# Designing a minibinder against an Acetobacteraceae hydrolase

The target was a hydrolase from Acetobacteraceae, or possibly one domain of it.

Target sequence: MTRALLFLDLDGVVVFETGAPLLPQQEILRLHPGLGPLLQALPGQVAVLTHRSGAEARRILEAAGIDPERLAGLLAAEELFRAGWKHGGPLGLIRHGLQKSWVLPLAEERFGVPREHAAFIDDRMDNLRDLLAKGLGLALHAPSAISRDGRGLVSFDMGAALEEVARWRRGERPGPLVTLSPQLVPLGDWQRTGLHTRKQGRHVFNAARRIGRAMRHPFRSLPAA

Starting binder: MTDYLESLFMDTVFALHDPDVPDAEIERRIRLIEEEAKKYSPGHPDYIAIQEMIAATRARLAQ

This is the structural model for those sequences.
């Protein structure tokens, strides 16, 4: 059995923002019910990779009750930036941004895991296609949407993801890309974290909102500092 | 590179690759980086890298 590393994205895979029941101007972060079982099934074999800051990612994991020692690593925006700086320089960063494939040389250097022995769960096909083009061993595409009525999340069954990883480790899979079957997961099944963001409409790193919003301004429980 | 300048640089890379961010906002962020870079001597390796980043960003915006 080959030692392998599973990279796990947070947002859109195991972290979702949904409306707060009693705070209509706020959203709360919810966690996939399969996250804990995943980490128990693959101890020391999961690394978190996220565009969130390290501070915010650590707060999310703490709210989930996850001991950082149970992870192979936490690779946040700062780690991707530094990997991009090291391997692509300023020009590479300008051209490609904080592409997740900057993780591949970082993983080889830090964990000693060849990229063909790494798997990756992500909700964005452009990330997965880029990773596969650069030699990633297994890409798992996670469905990620709010249901049409807003009362559940279209996601995936974590047990199914684990089975695909297990098959891949045994050499039983024919191709490097697997699309996980969509599964409607009622909001009540998701773990509430107690972490909140202010509801301002949709945003994906909009400059004005990124300066003042949750992706750049941590959860409402910001430390004094 | 200082943590603050690293943060500004990283945030600018995110903004440059966000289609919702207008070019004027990218230029505003580049000016913040230019101002912060004045704390470095011109021969410092970080200063040289920062100037390369600024020039590459402006060249991309001109396209």
């Amino acid at each position: 059995m080959t030692r392998a590393l599973l990279f796990l994205d947070l947002d859109g895979v195991v972290v979702f923002e949904t409306g707060a029941p009693l705070l209509p101007q706020q959203e709360i972060l919810r966690l996939h019910p399969g996250l804990g079982p995943l980490l128990q099934a693959l101890p020391g074999q999961v690394a978190v990779l996220t565009h969130r800051s390290g501070a915010e990612a650590r707060r999310i994991l703490e709210a989930a009750g996850i001991d950082p020692e149970r992870l192979a690593g936490l690779l946040a925006a700062e780690e991707l930036f530094r990997a991009g700086w090291k391997h692509g320089g300023p020009l590479g960063l300008i051209r490609h941004g904080l592409q997740k494939s900057w993780v591949l040389p970082l993983a080889e250097e830090r964990f000693g895991v060849p990229r063909e022995h790494a798997a990756f769960i992500d909700d964005r096909m452009d990330n997965l296609r880029d990773l596969l083009a650069k030699g990633l061993g297994l890409a798992l595409h996670a469905p990620s949407a709010i249901s049409r009525d807003g009362r559940g999340l279209v996601s995936f069954d974590m047990g199914a993801a684990l089975e695909e990883v297990a098959r891949w480790r045994r050499g039983e899979r024919p191709g490097p890309l697997v699309t996980l079957s969509p599964q409607l997961v009622p909001l009540g099944d998701w773990q509430r974290t107690g972490l909140h963001t202010r509801k301002q409409g949709r945003h994906v790193f909009n400059a004005a909102r990124r300066i003042g919003r949750a992706m750049r301004h941590p959860f409402r429980s910001l430390p004094a500092a | 590179m200082t943590d603050y300048l690293e943060s500004l640089f990283m945030d600018t890379v995110f903004a440059l690759h966000d289609p919702d961010v207008p070019d004027a906002e990218i230029e505003r962020r580049i000016r913040l980086i230019e101002e912060e870079a004045k704390k470095y001597s011109p021969g410092h390796p970080d200063y040289i890298a920062i100037q390369e980043m600024i020039a590459a960003t402006r060249a991309r915006l001109a396209q």

All structures and binding outcomes here were computed, and none was tested at the bench.

## R29H/A56K

Binding with R29H/A56K was predicted to worsen greatly. Binder position 29, in helix 2, had no stable contact with either side chain. In helix 3, A56 had rested against the target's I94, whereas lysine reached the target's L91 in a shifted pose. A long, charged side chain may suit that hydrophobic surface poorly, but neither substitution was tested alone.

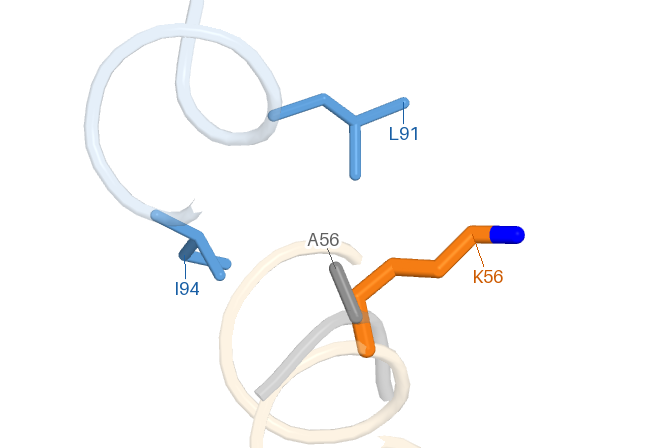
A56K is shown near target L91 and I94, with the old side chain gray, the new one orange and target residues blue. Dashes in these pictures mark polar contacts in a single prediction; the text counts only contacts that most of the models share.

## T57I

Per the model, T57I probably lowered affinity. In helix 3, isoleucine turned threonine's glancing contact with target I94 into real packing. But the binder shifted and, despite gains elsewhere, its A56 lost I94 and its F9 lost target W85. The starting binder remained the working design.

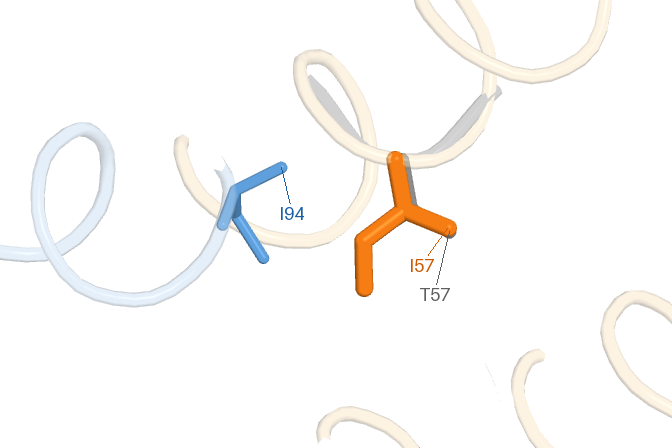
T57I is shown beside target I94, with the old binder laid onto the new pose.

## M53F

Carrying M53F, the binder was predicted to bind better. Methionine in helix 3 had leaned on target I94, while phenylalanine covered both P90 and I94. A broad, flat ring plausibly bridged those nonpolar side chains well. M53F entered the working design.

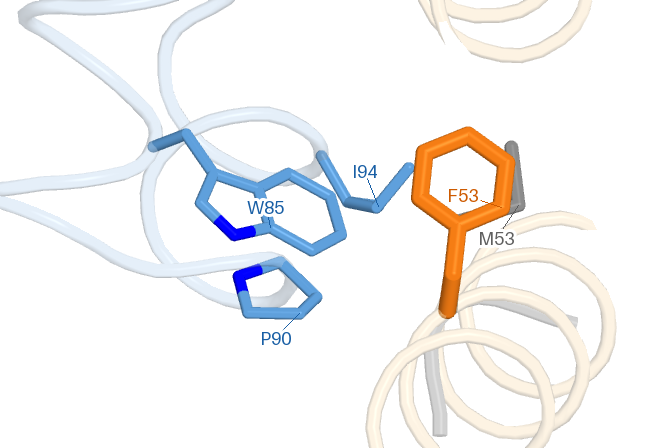
M53F is shown with target W85, P90 and I94.

## F9P

In silico, F9P lowered affinity sharply. The binder's F9 had lain against target F81 and W85, and with proline the complex could not be modeled reliably. Proline removes both the aromatic ring and a backbone hydrogen-bond donor, so it probably disrupted helix 1 as well. F9 stayed.

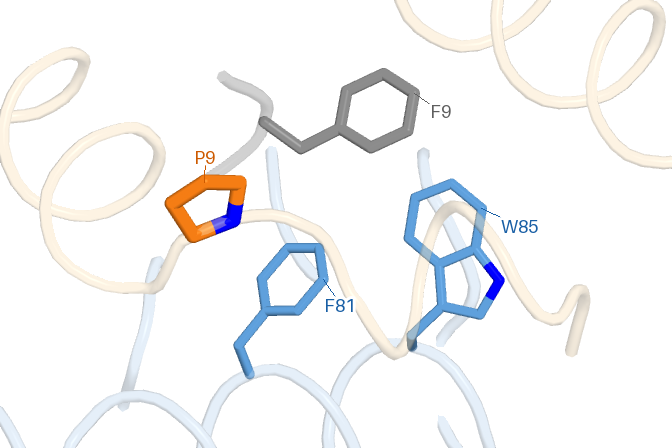
F9P is shown near target F81 and W85, with the variant laid onto the earlier pose.

## D11S

The computed binding call for D11S was essentially no change. Neither side chain at this helix 1 position engaged the target consistently, which may explain the indifference, although binder M10 slipped off target L98. The substitution was not kept.

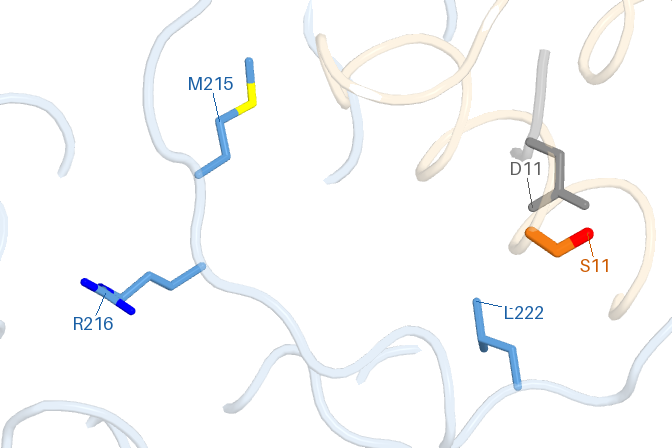
D11S is shown with target M215, R216 and L222.

## F14Y

Binding with F14Y was expected to hold roughly steady. In helix 1, F14 had nestled against target H51, A77 and L98. Tyrosine kept L98, reached F205 and hydrogen-bonded to the backbone of H51, but gave up A77, while binder M10 again left L98. The gains and losses apparently balanced, and F14 stayed.

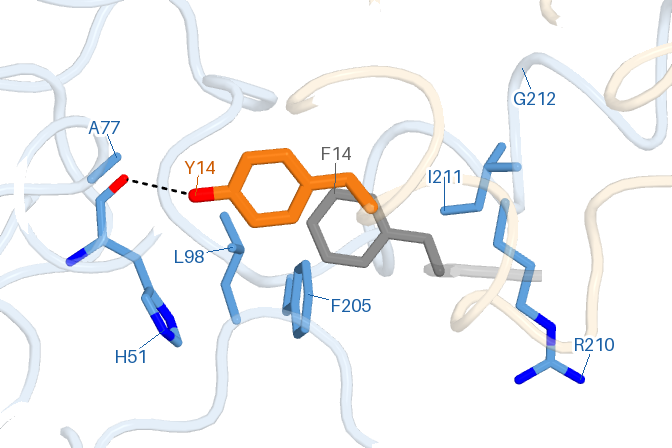
F14Y is shown among target H51, A77, L98 and F205.

## F53L

Per the model, F53L probably cost a great deal of affinity. Leucine met the same target residues as phenylalanine, P90 and I94, so the contacts alone did not explain the drop. Perhaps a smaller, branched side chain fitted them less closely. F53 was retained.

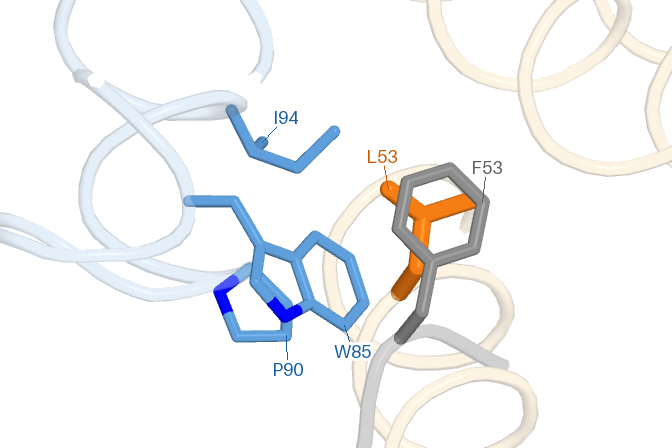
F53L is shown with target W85, P90 and I94.

## E52Q

Carrying E52Q, the binder improved on the working design in predicted binding. Glutamate in helix 3 had pressed against target P90, which glutamine only grazed. The pose adjusted, and binder D46 gained a hydrogen bond to target W85. That bond, or the removal of a charge beside a nonpolar patch, may have helped. E52Q joined M53F in the working design.

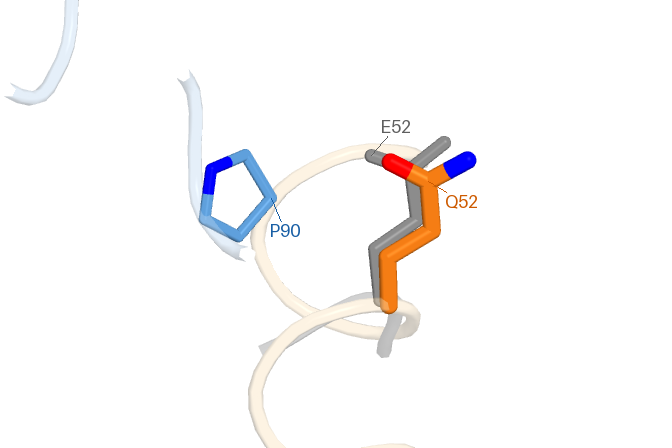
E52Q is shown beside target P90, with the old binder laid onto the new pose.

## F14K

In silico, F14K left affinity about where it was. The binder's F14 had been touching target A77, L98 and M215. Lysine kept only L98 of these but hydrogen-bonded to the backbone of H51, much as tyrosine had. Its carbon chain and polar tip together may have compensated for the ring. It was not adopted.

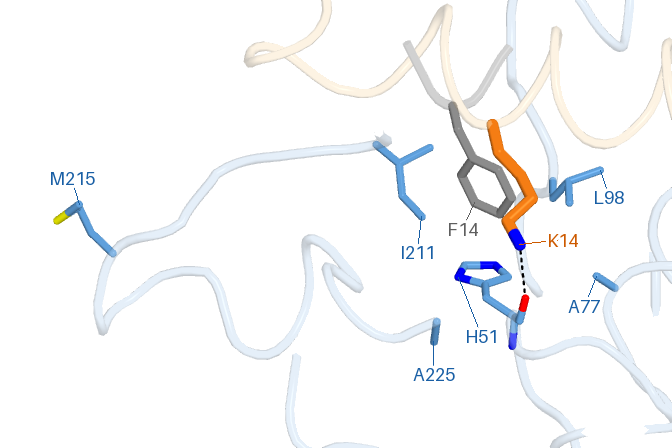
F14K is shown among target H51, A77, L98 and M215.

## F53I

The predicted call for F53I was a large loss. Isoleucine kept target P90 but exchanged I94 for W85. Binder D46 and R60 lost their hydrogen bonds to target W85 and the I94 backbone, respectively, and binder A49 left P90. Methionine, leucine and isoleucine had now all fallen short, suggesting that hydrophobicity was not enough without the ring's shape. F53 stayed.

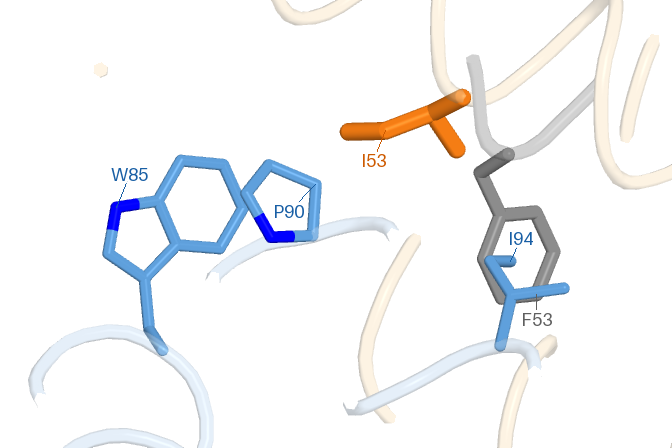
F53I is shown with target W85, P90 and I94.

## F14Q/R60D

Binding with F14Q/R60D was predicted to worsen. Glutamine, like lysine, held target L98 and bonded to the H51 backbone, while losing A77 and M215. In helix 3, aspartate traded R60's hydrogen bond to the target's I94 backbone for a salt bridge with target R213. Binder D46 also lost its bond to W85. The earlier tolerance at position 14 cast suspicion on R60D, without isolating it. Both were dropped.

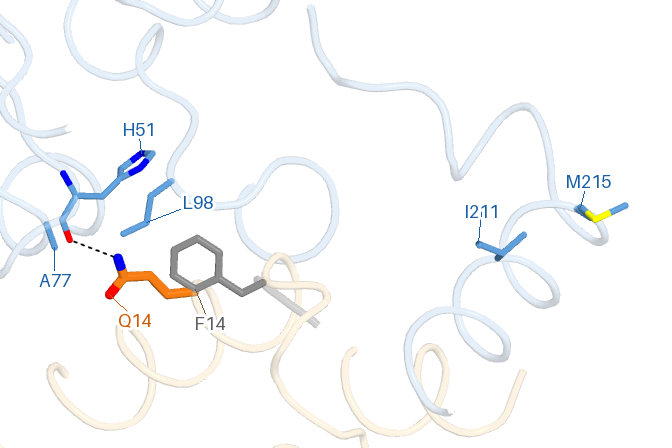
F14Q is shown among target H51, A77, L98 and M215.

## M1Q/F14M

Per the model, M1Q/F14M probably weakened binding. The binder's N-terminal methionine had rested on target W85, but glutamine found no lasting partner. Methionine at position 14 merely brushed target A77, and the binder took up a different pose. Either loss of nonpolar packing could have been responsible, and neither substitution was kept.

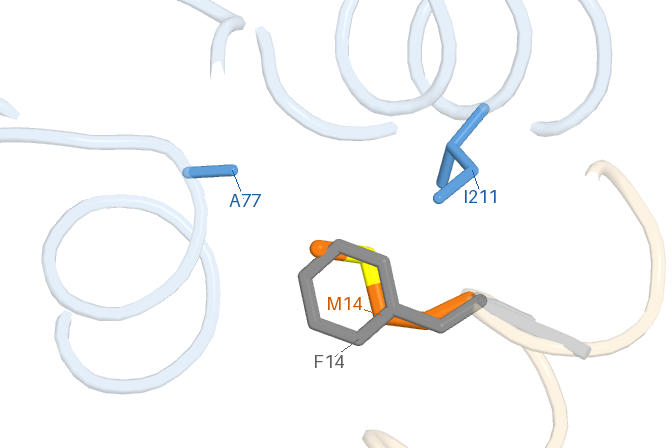
F14M is shown near target A77 and I211, with the old binder laid onto the new pose.

## H17M/T57M

Carrying H17M/T57M, the binder was predicted to be severely impaired. In helix 1, H17 had hydrogen-bonded to the backbone of target I94 and G97 while lying against H96 and G97. Methionine's side chain cannot donate such bonds. The binder settled in another pose, with M17 just skimming target H203, and M57 skimming V204 where threonine had grazed I94. Losing the histidine anchor was a plausible cause, though T57M may have contributed. The pair was discarded.

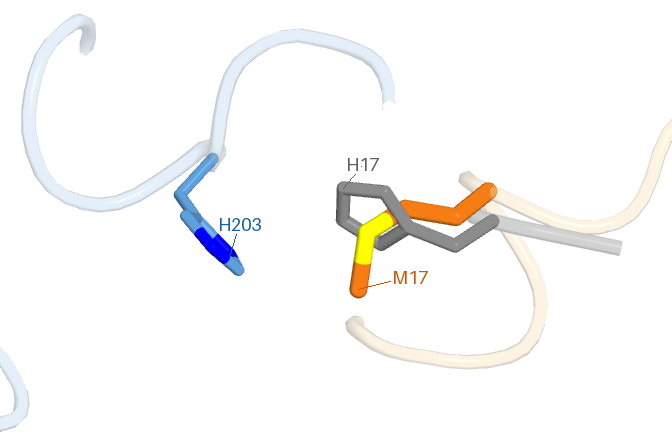
H17M is shown near target H203, with the old binder laid onto the new pose.

## A49V

In silico, A49V reduced affinity steeply. Alanine in helix 3 had tucked against target W85 and P90. Valine kept only W85, and binder D46 lost its hydrogen bond to that tryptophan. The site probably had too little room for a branched side chain, so A49 stayed.

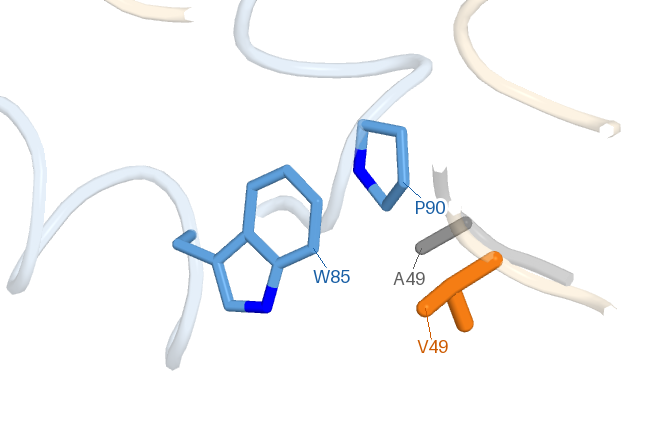
A49V is shown with target W85 and P90.

## F9L/M10K

The computed call for F9L/M10K was a gain. In helix 1, leucine preserved phenylalanine's contacts with target F81 and W85, and lysine preserved methionine's with A77, E78 and F81. With the same partners, the contacts did not explain the improvement. Lysine's positive charge may have complemented E78, or leucine may have fitted more snugly. Both entered the working design, with the credit unassigned.

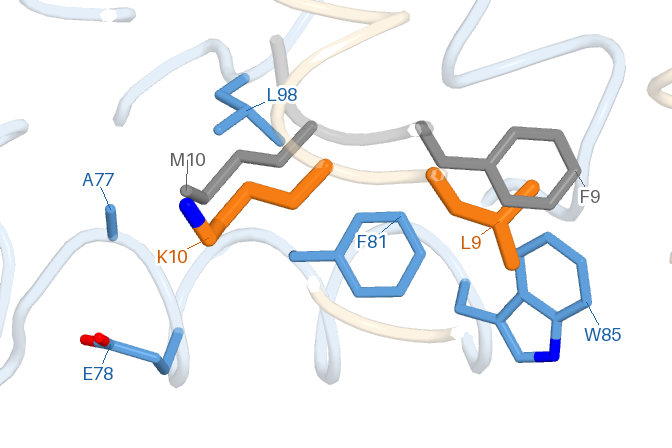
F9L/M10K is shown with target A77, E78, F81, W85 and L98.

## M1Y/L9I

Binding with M1Y/L9I was expected to worsen. Tyrosine added target F81 to methionine's contact with W85, and isoleucine touched the same two aromatics as leucine. These contacts offered no clear reason for the decline, though isoleucine's branching near the backbone suits helices less well. Neither substitution was adopted.

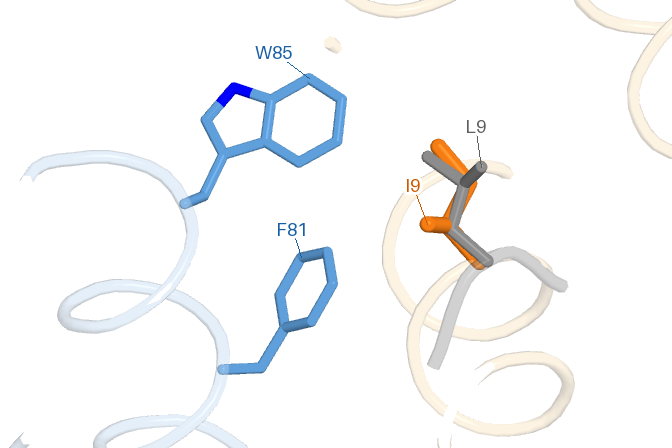
L9I is shown with target F81 and W85.

## Q52L

Per the model, Q52L probably made little difference to affinity. Leucine settled against target P90 and L91, where glutamine had only grazed P90. The tie suggested that shedding glutamate's charge mattered more than extra packing at this position. Q52 remained.

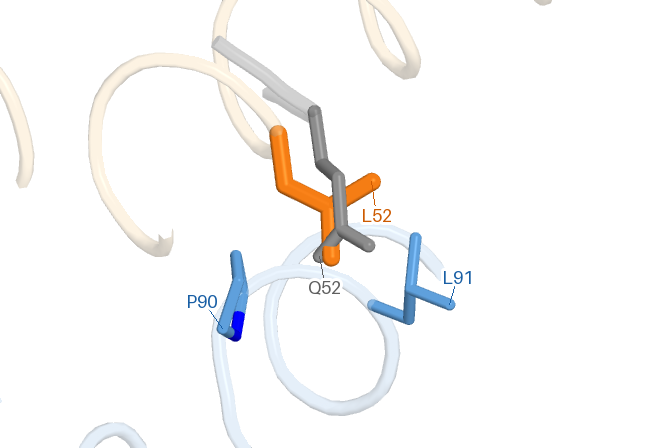
Q52L is shown with target P90 and L91.

## What the predictions favor

The best design carried F9L/M10K/E52Q/M53F. It was predicted to bind far better than the starting binder, with a confidently modeled interface.

Final binder: MTDYLESLLKDTVFALHDPDVPDAEIERRIRLIEEEAKKYSPGHPDYIAIQQFIAATRARLAQ

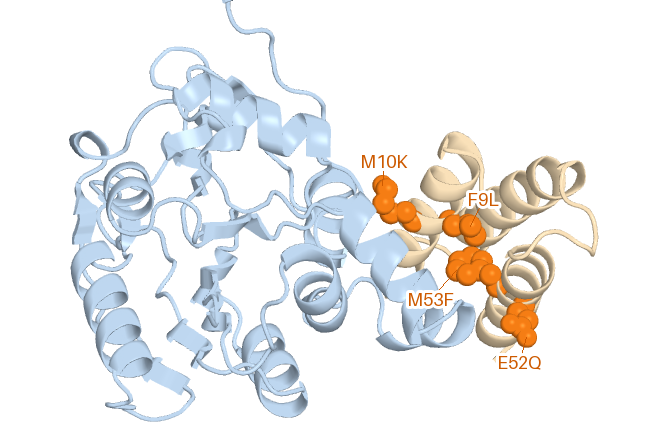
The whole final complex is shown with the target pale blue, the binder pale orange and side chains that differ from the start as orange spheres.

The predictions favor a binder that covers the target's nonpolar surface with helices 1 and 3. The clearest preferences were in helix 3: an aromatic ring at position 53 across target P90 and I94, a small residue at 49 against W85 and P90, and a neutral one at 52. In helix 1, they favor L9 against target F81 and W85, paired with K10 beside E78. Binder V13 and L16, never varied, extended the hydrophobic face over target L93, I94 and L98. Position 14 accepted phenylalanine, tyrosine or lysine, each touching L98.

Polar contacts completed the modeled interface. Binder H17 and R60 bonded to the target's backbone around I94, binder D46 bonded to W85, and binder E6 and D20 formed salt bridges with target R82 and R210, respectively.

The predictions argue against proline at binder position 9, valine at 49, isoleucine at 57 and aliphatic replacements for F53. They also caution against replacing M1, H17, A56 or R60, although that evidence came only from paired substitutions.